Designing a minibinder for a syntaxin N-terminal domain

The target is a Syntaxin 6/10/61 N-terminal domain-containing protein from Malpighiales.

Target sequence: MASSFHEWESDPLFSAAEVVQDSSDRMESLFRRVLHQQSLVQSEHPDPRFLSSIEYHKRDLATILGTAKWQLEDFERAANSSIIANKSQTREDVISRHRQFIMAIREHINEVEKGVKGPSMGDSMRNSE

Starting binder: MKALEETEKALKEAEGDPEKLAELAQKAKEKKVAAAEAGDDEDTEEYSIAFLEFLVSLLELKTEKLNQ

All structures and binding effects here are computational predictions, not experimental measurements.

1. What do E45P and E53K do in the binder's third helix? Result: The calculation disfavors this mutant, so the starting binder remains the parent. The original glutamates form salt bridges with target R91 and R97, respectively. Proline may disturb the helix and lysine may repel R97, but no reliable bound structure emerges to confirm either.

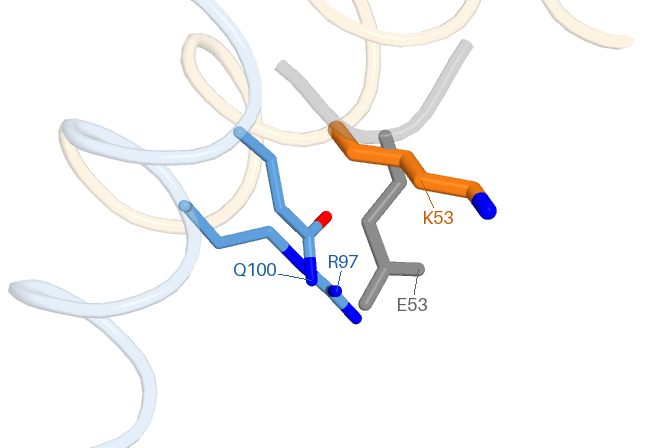
E53K near target R97 and Q100, with the old side chain gray, the new one orange and target residues blue. Only one of the repeated predictions is pictured each time, with dashes for its possible hydrogen bonds; the text counts only contacts that most of the models share.

2. How do E46S and E53Y fare in the same helix? Result: They are predicted to impair binding and are dropped. Binder E46 only grazes target R91, whereas E53 pairs with target R97. The mutant's placement is uncertain, but losing that charge pair is a plausible cost.

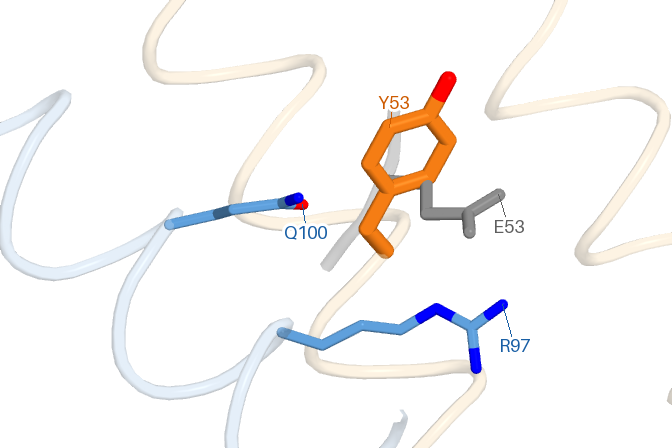
E53Y near target R97 and Q100.

3. What about K32Y in helix 2 with L52F in helix 3? Result: This mutant is strongly favored by the calculation and becomes the parent. Y32 trades lysine's salt bridge to target D11 for a hydrogen bond and packing, while still touching target F14. L52 rested on target F101; F52 also reaches A17, F75, R97 and H98. The larger ring probably fills this partly aromatic pocket better, though either replacement could contribute.

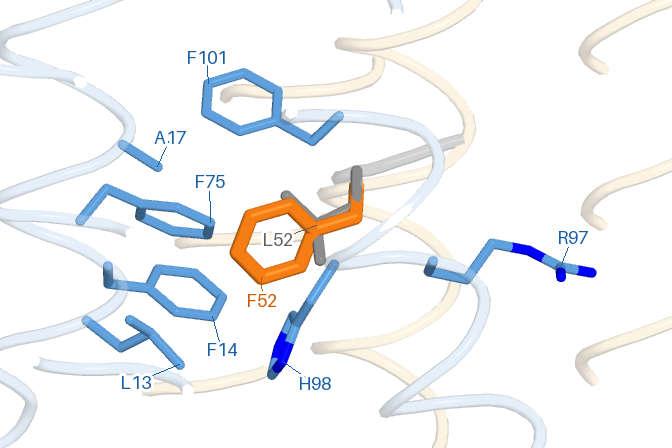
L52F among target L13, F14, A17, F75, R97, H98 and F101.

4. What follows from M1W at the binder's N-terminus and I49D in helix 3? Result: Binding is predicted to weaken, and the parent stays. Position 1 makes no lasting contact either way. I49 lies against target D93, V94 and R97; aspartate gives up that packing for a salt bridge to R97. It also brings negative charge near D93, a likely penalty.

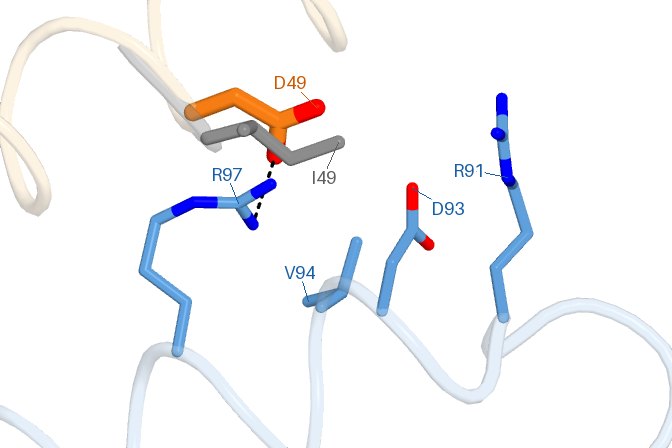
I49D beside target R91, D93, V94 and R97.

5. How does the binder respond to E45I and K65V, both in helix 3? Result: The calculation strongly disfavors the pair, which is discarded. In the parent, E45 rests against target R91 and K65 just brushes target R32. Both β-branched replacements suit helices less well, but without a dependable bound structure the cause is unresolved.

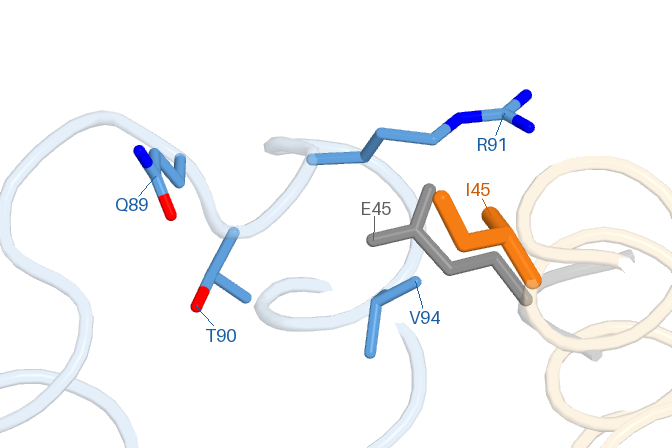
E45I laid onto the parent's pose, near target Q89, T90, R91 and V94.

6. What happens with F52L and V56T, a helical turn apart? Result: The mutant is predicted to impair binding and is not kept. Leucine retains target H98 and F101 and gains L13, but loses A17, F75 and R97. Threonine keeps valine's contact with target Q100 but not F101. A smaller residue and a more polar one probably cover this hydrophobic patch less well.

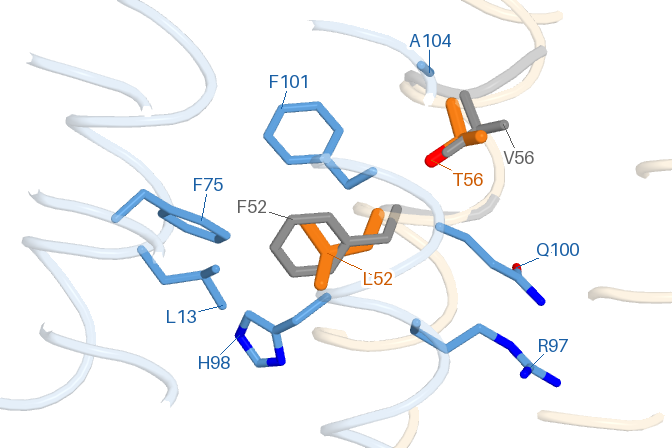
F52L and V56T with target L13, F75, R97, H98, Q100, F101 and A104.

7. What is the effect of F52T with L66F, near the end of helix 3? Result: A large loss of binding is predicted, so the parent stands. Threonine is probably too small for the pocket F52 occupies. Phenylalanine may crowd the site where L66 meets target F31, H108, E111 and V112. Neither idea can be checked, since the mutant has no trustworthy placement.

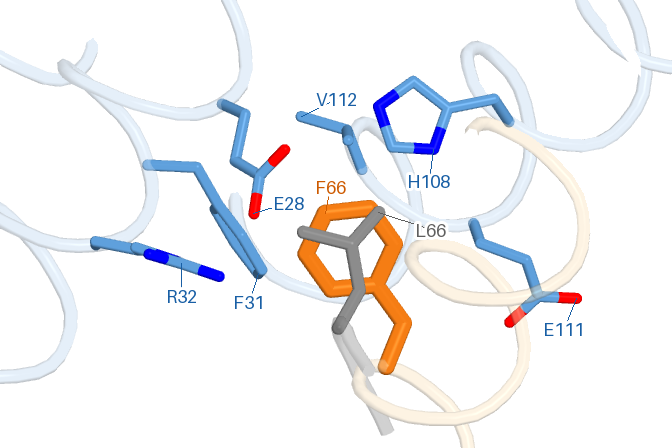
L66F among target E28, F31, R32, H108, E111 and V112.

8. How do K29V in helix 2 and E45D in helix 3 compare with the parent? Result: They are heavily disfavored and set aside. Binder K29 touches target F14 and forms a salt bridge with E18, which valine cannot do. Aspartate keeps the charge of E45 but has less reach toward target R91. The binding arrangement is uncertain, leaving both explanations tentative.

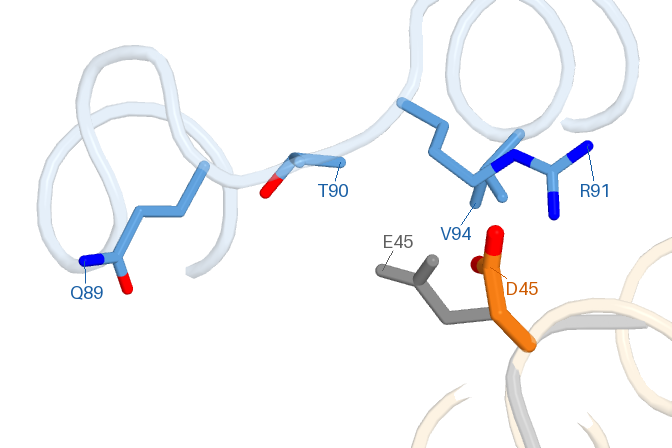
E45D laid onto the parent's pose, near target Q89, T90, R91 and V94.

9. What do F52M and V56K bring to helix 3? Result: The calculation disfavors them, and neither is retained. Methionine keeps target R97, H98 and F101 and adds L13, but misses A17 and F75. Lysine hydrogen-bonds to target Q100 and touches A104, yet loses F101, as does binder L59. The new bond apparently cannot repay the lost hydrophobic packing.

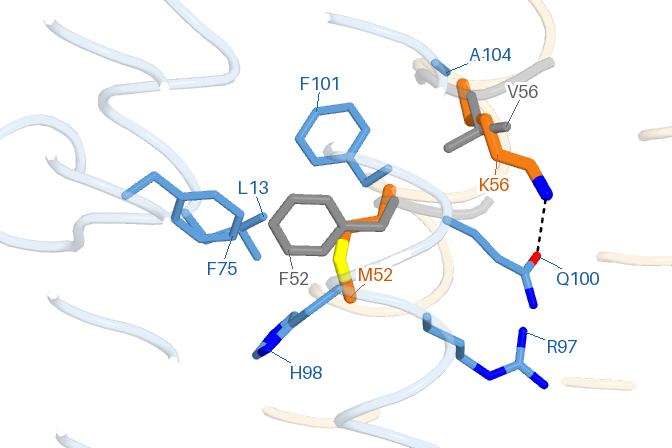
F52M and V56K with target L13, F75, R97, H98, Q100, F101 and A104.

10. What comes of V33A in helix 2 and L66A in helix 3? Result: Predicted binding is impaired, leaving the parent unchanged. Position 33 goes from no stable contact to grazing target W8. A66 loses leucine's packing around target F31 and V112 and only brushes E28, while binder T63 loses its hydrogen bond to target H108. This end of the helix seems to need more bulk than alanine supplies.

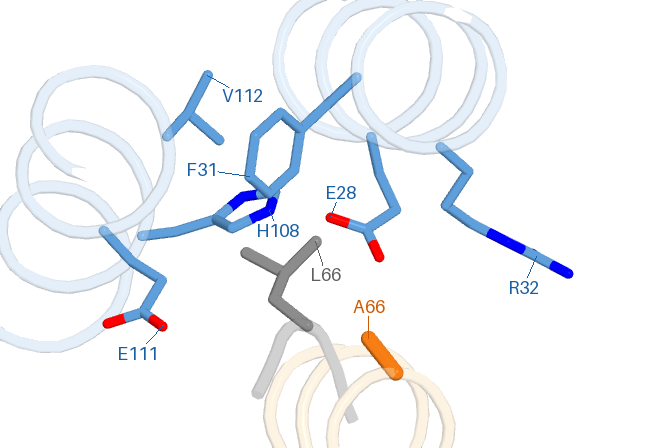
L66A among target E28, F31, R32, H108, E111 and V112.

11. What about I49E with T63F, both in helix 3? Result: Strongly disfavored by the calculation, this mutant is dropped. E49 keeps isoleucine's contacts and adds a salt bridge to target R97, but sits near the like-charged D93. F63 still touches target E107, H108 and E111, without threonine's hydrogen bond to H108. Repulsion and the missing bond may both matter.

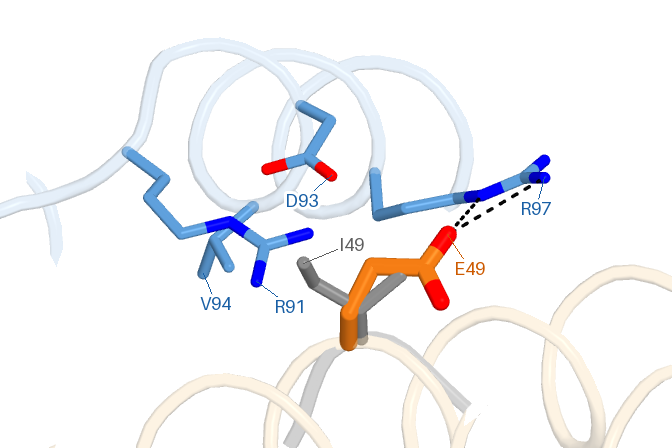
I49E beside target R91, D93, V94 and R97.

12. What happens when F52L accompanies the adjacent E53A? Result: The pair is predicted to impair binding severely and is discarded. The binder shifts: L52 now meets target A17, L72 and I105, while A53 touches I105 and has no salt bridge to R97. Since F52L costs less in mutant 6, the bridge may help hold the helix in place.

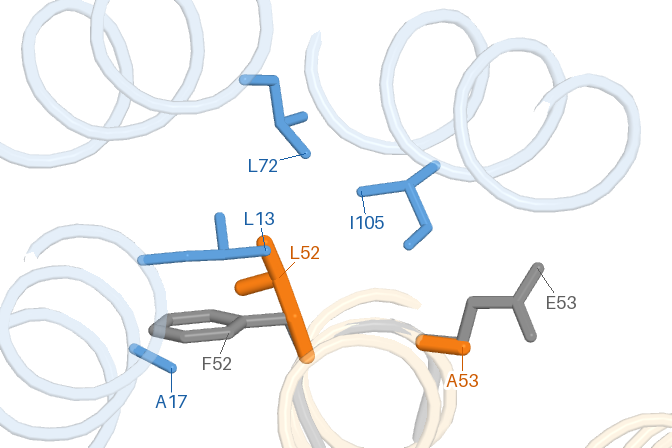
F52L and E53A near target L13, A17, L72 and I105, with the old binder laid onto the new pose.

13. How do A36K in helix 2 and V56I in helix 3 fare? Result: They are predicted to improve binding, and this mutant becomes the parent. A36 has no lasting contact, whereas lysine reaches target D11 to form a salt bridge. Isoleucine preserves valine's packing on target Q100 and F101 and extends it to R97. Added charge pairing and fuller packing could both help; their shares are unknown.

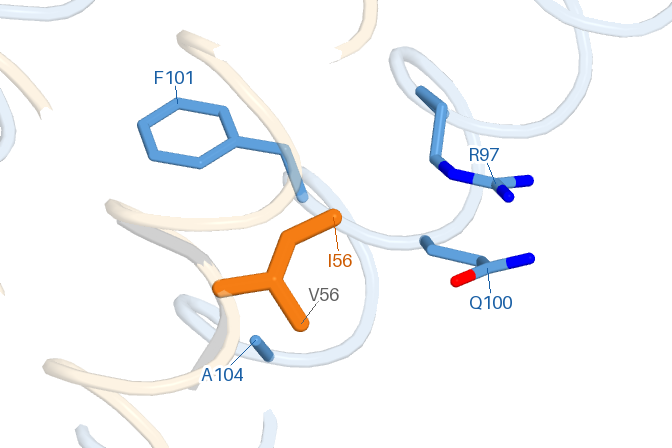
V56I against target R97, Q100, F101 and A104.

14. What do V33Y in helix 2 and S48I in helix 3 change? Result: Predicted binding is essentially unchanged, so the parent stays. Position 33 exchanges target W8 for F14. Isoleucine keeps serine's contact with target F14 and adds V94, while binder L55 loses target Q21. Gains and losses may simply cancel.

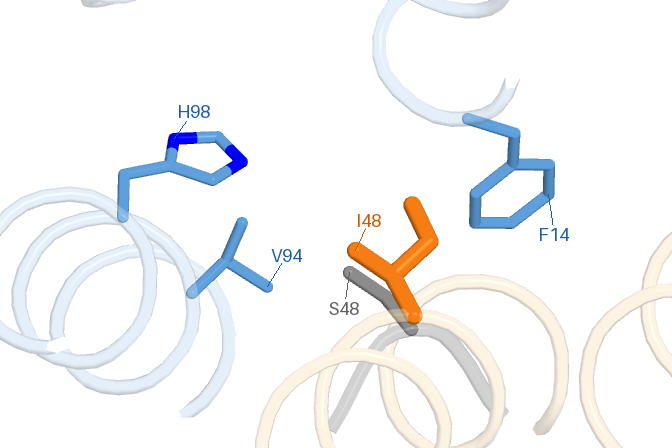
S48I near target F14, V94 and H98.

15. What if V33Y comes with I49Q in helix 3? Result: The calculation disfavors this combination, and it is not kept. Y33 leaves target W8 for S10 and a hydrogen bond to the D11 backbone. Q49 still touches target D93 and V94, and hydrogen-bonds to R97 and the D93 backbone. Although uncharged, it joins aspartate and glutamate in a disfavored mutant, suggesting that position 49 prefers a hydrophobic residue.

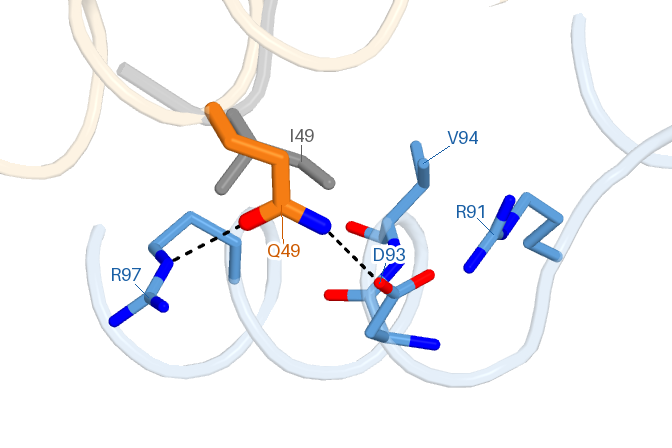
I49Q beside target R91, D93, V94 and R97.

16. What is the effect of K29D in helix 2 with L58A in helix 3? Result: Binding is predicted to fall sharply, and the parent is retained. The binder sits differently, with neither new residue in steady contact. L58 only skims target Q21, so the likelier cause is exchanging K29's salt bridge to target E18 for a charge that would repel it.

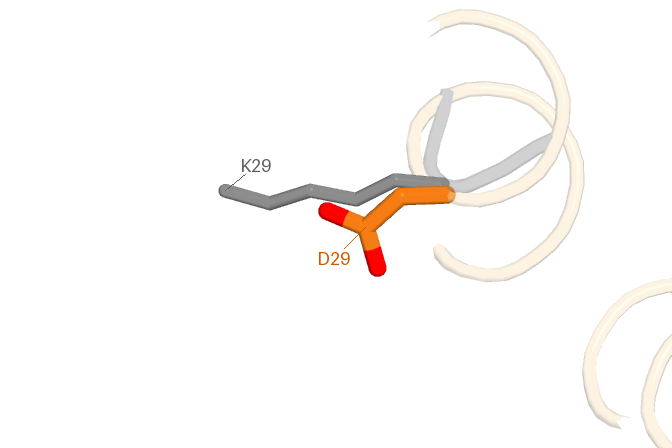
K29D with the old binder laid onto the new pose, where no target residue is close enough to draw.

17. How do F52H and L55H behave in helix 3? Result: The calculation strongly disfavors them, and both are dropped. H52 touches target L13, F14 and H98 but loses A17, F75 and F101. H55 also leaves F101, touching target A17 and hydrogen-bonding to Q21. Polar rings appear to be poor substitutes on this hydrophobic surface.

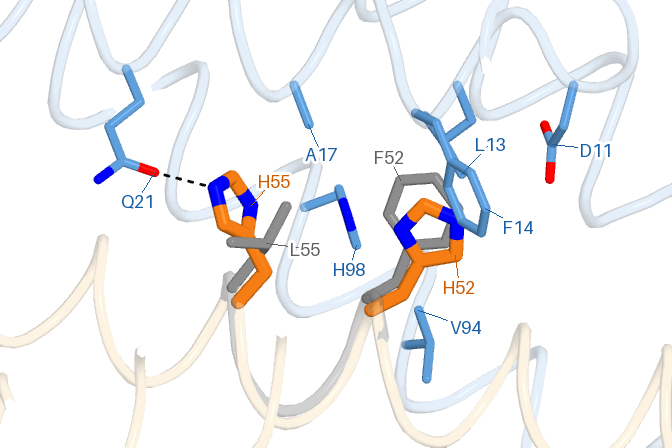
F52H and L55H near target D11, L13, F14, A17, Q21, V94 and H98, with the old binder laid onto the new pose.

The best design overall is mutant 13, carrying K32Y, A36K, L52F and V56I. It is predicted to bind far better than the starting binder, with a confidently modelled interface.

Final binder: MKALEETEKALKEAEGDPEKLAELAQKAKEKYVAAKEAGDDEDTEEYSIAFFEFLISLLELKTEKLNQ

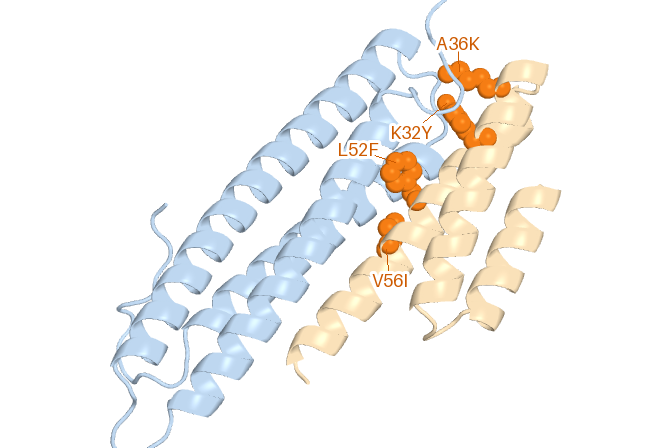
The final complex, with the target pale blue, the binder pale orange and side chains that differ from the start as orange spheres.

What does this target want from a binder? With the caution that every replacement was tested in a pair, the predictions favor a hydrophobic face on helix 3. Binder F52 fills the pocket of target A17, F75, H98 and F101, while L55, I56 and L59 also cover F101. I49 against target V94 and L66 against target F31 and V112 extend that face in both directions.

Around it, the predictions favor complementary polar groups: binder K29 for target E18, Y32 and K36 for target D11, E53 for target R97, and T63 for target H108. They also support keeping E45 beside target R91. They disfavor smaller or more polar residues at binder positions 52 and 56, acidic or polar ones at 49, alanine or phenylalanine at 66, and loss of the charges at 29 and 53.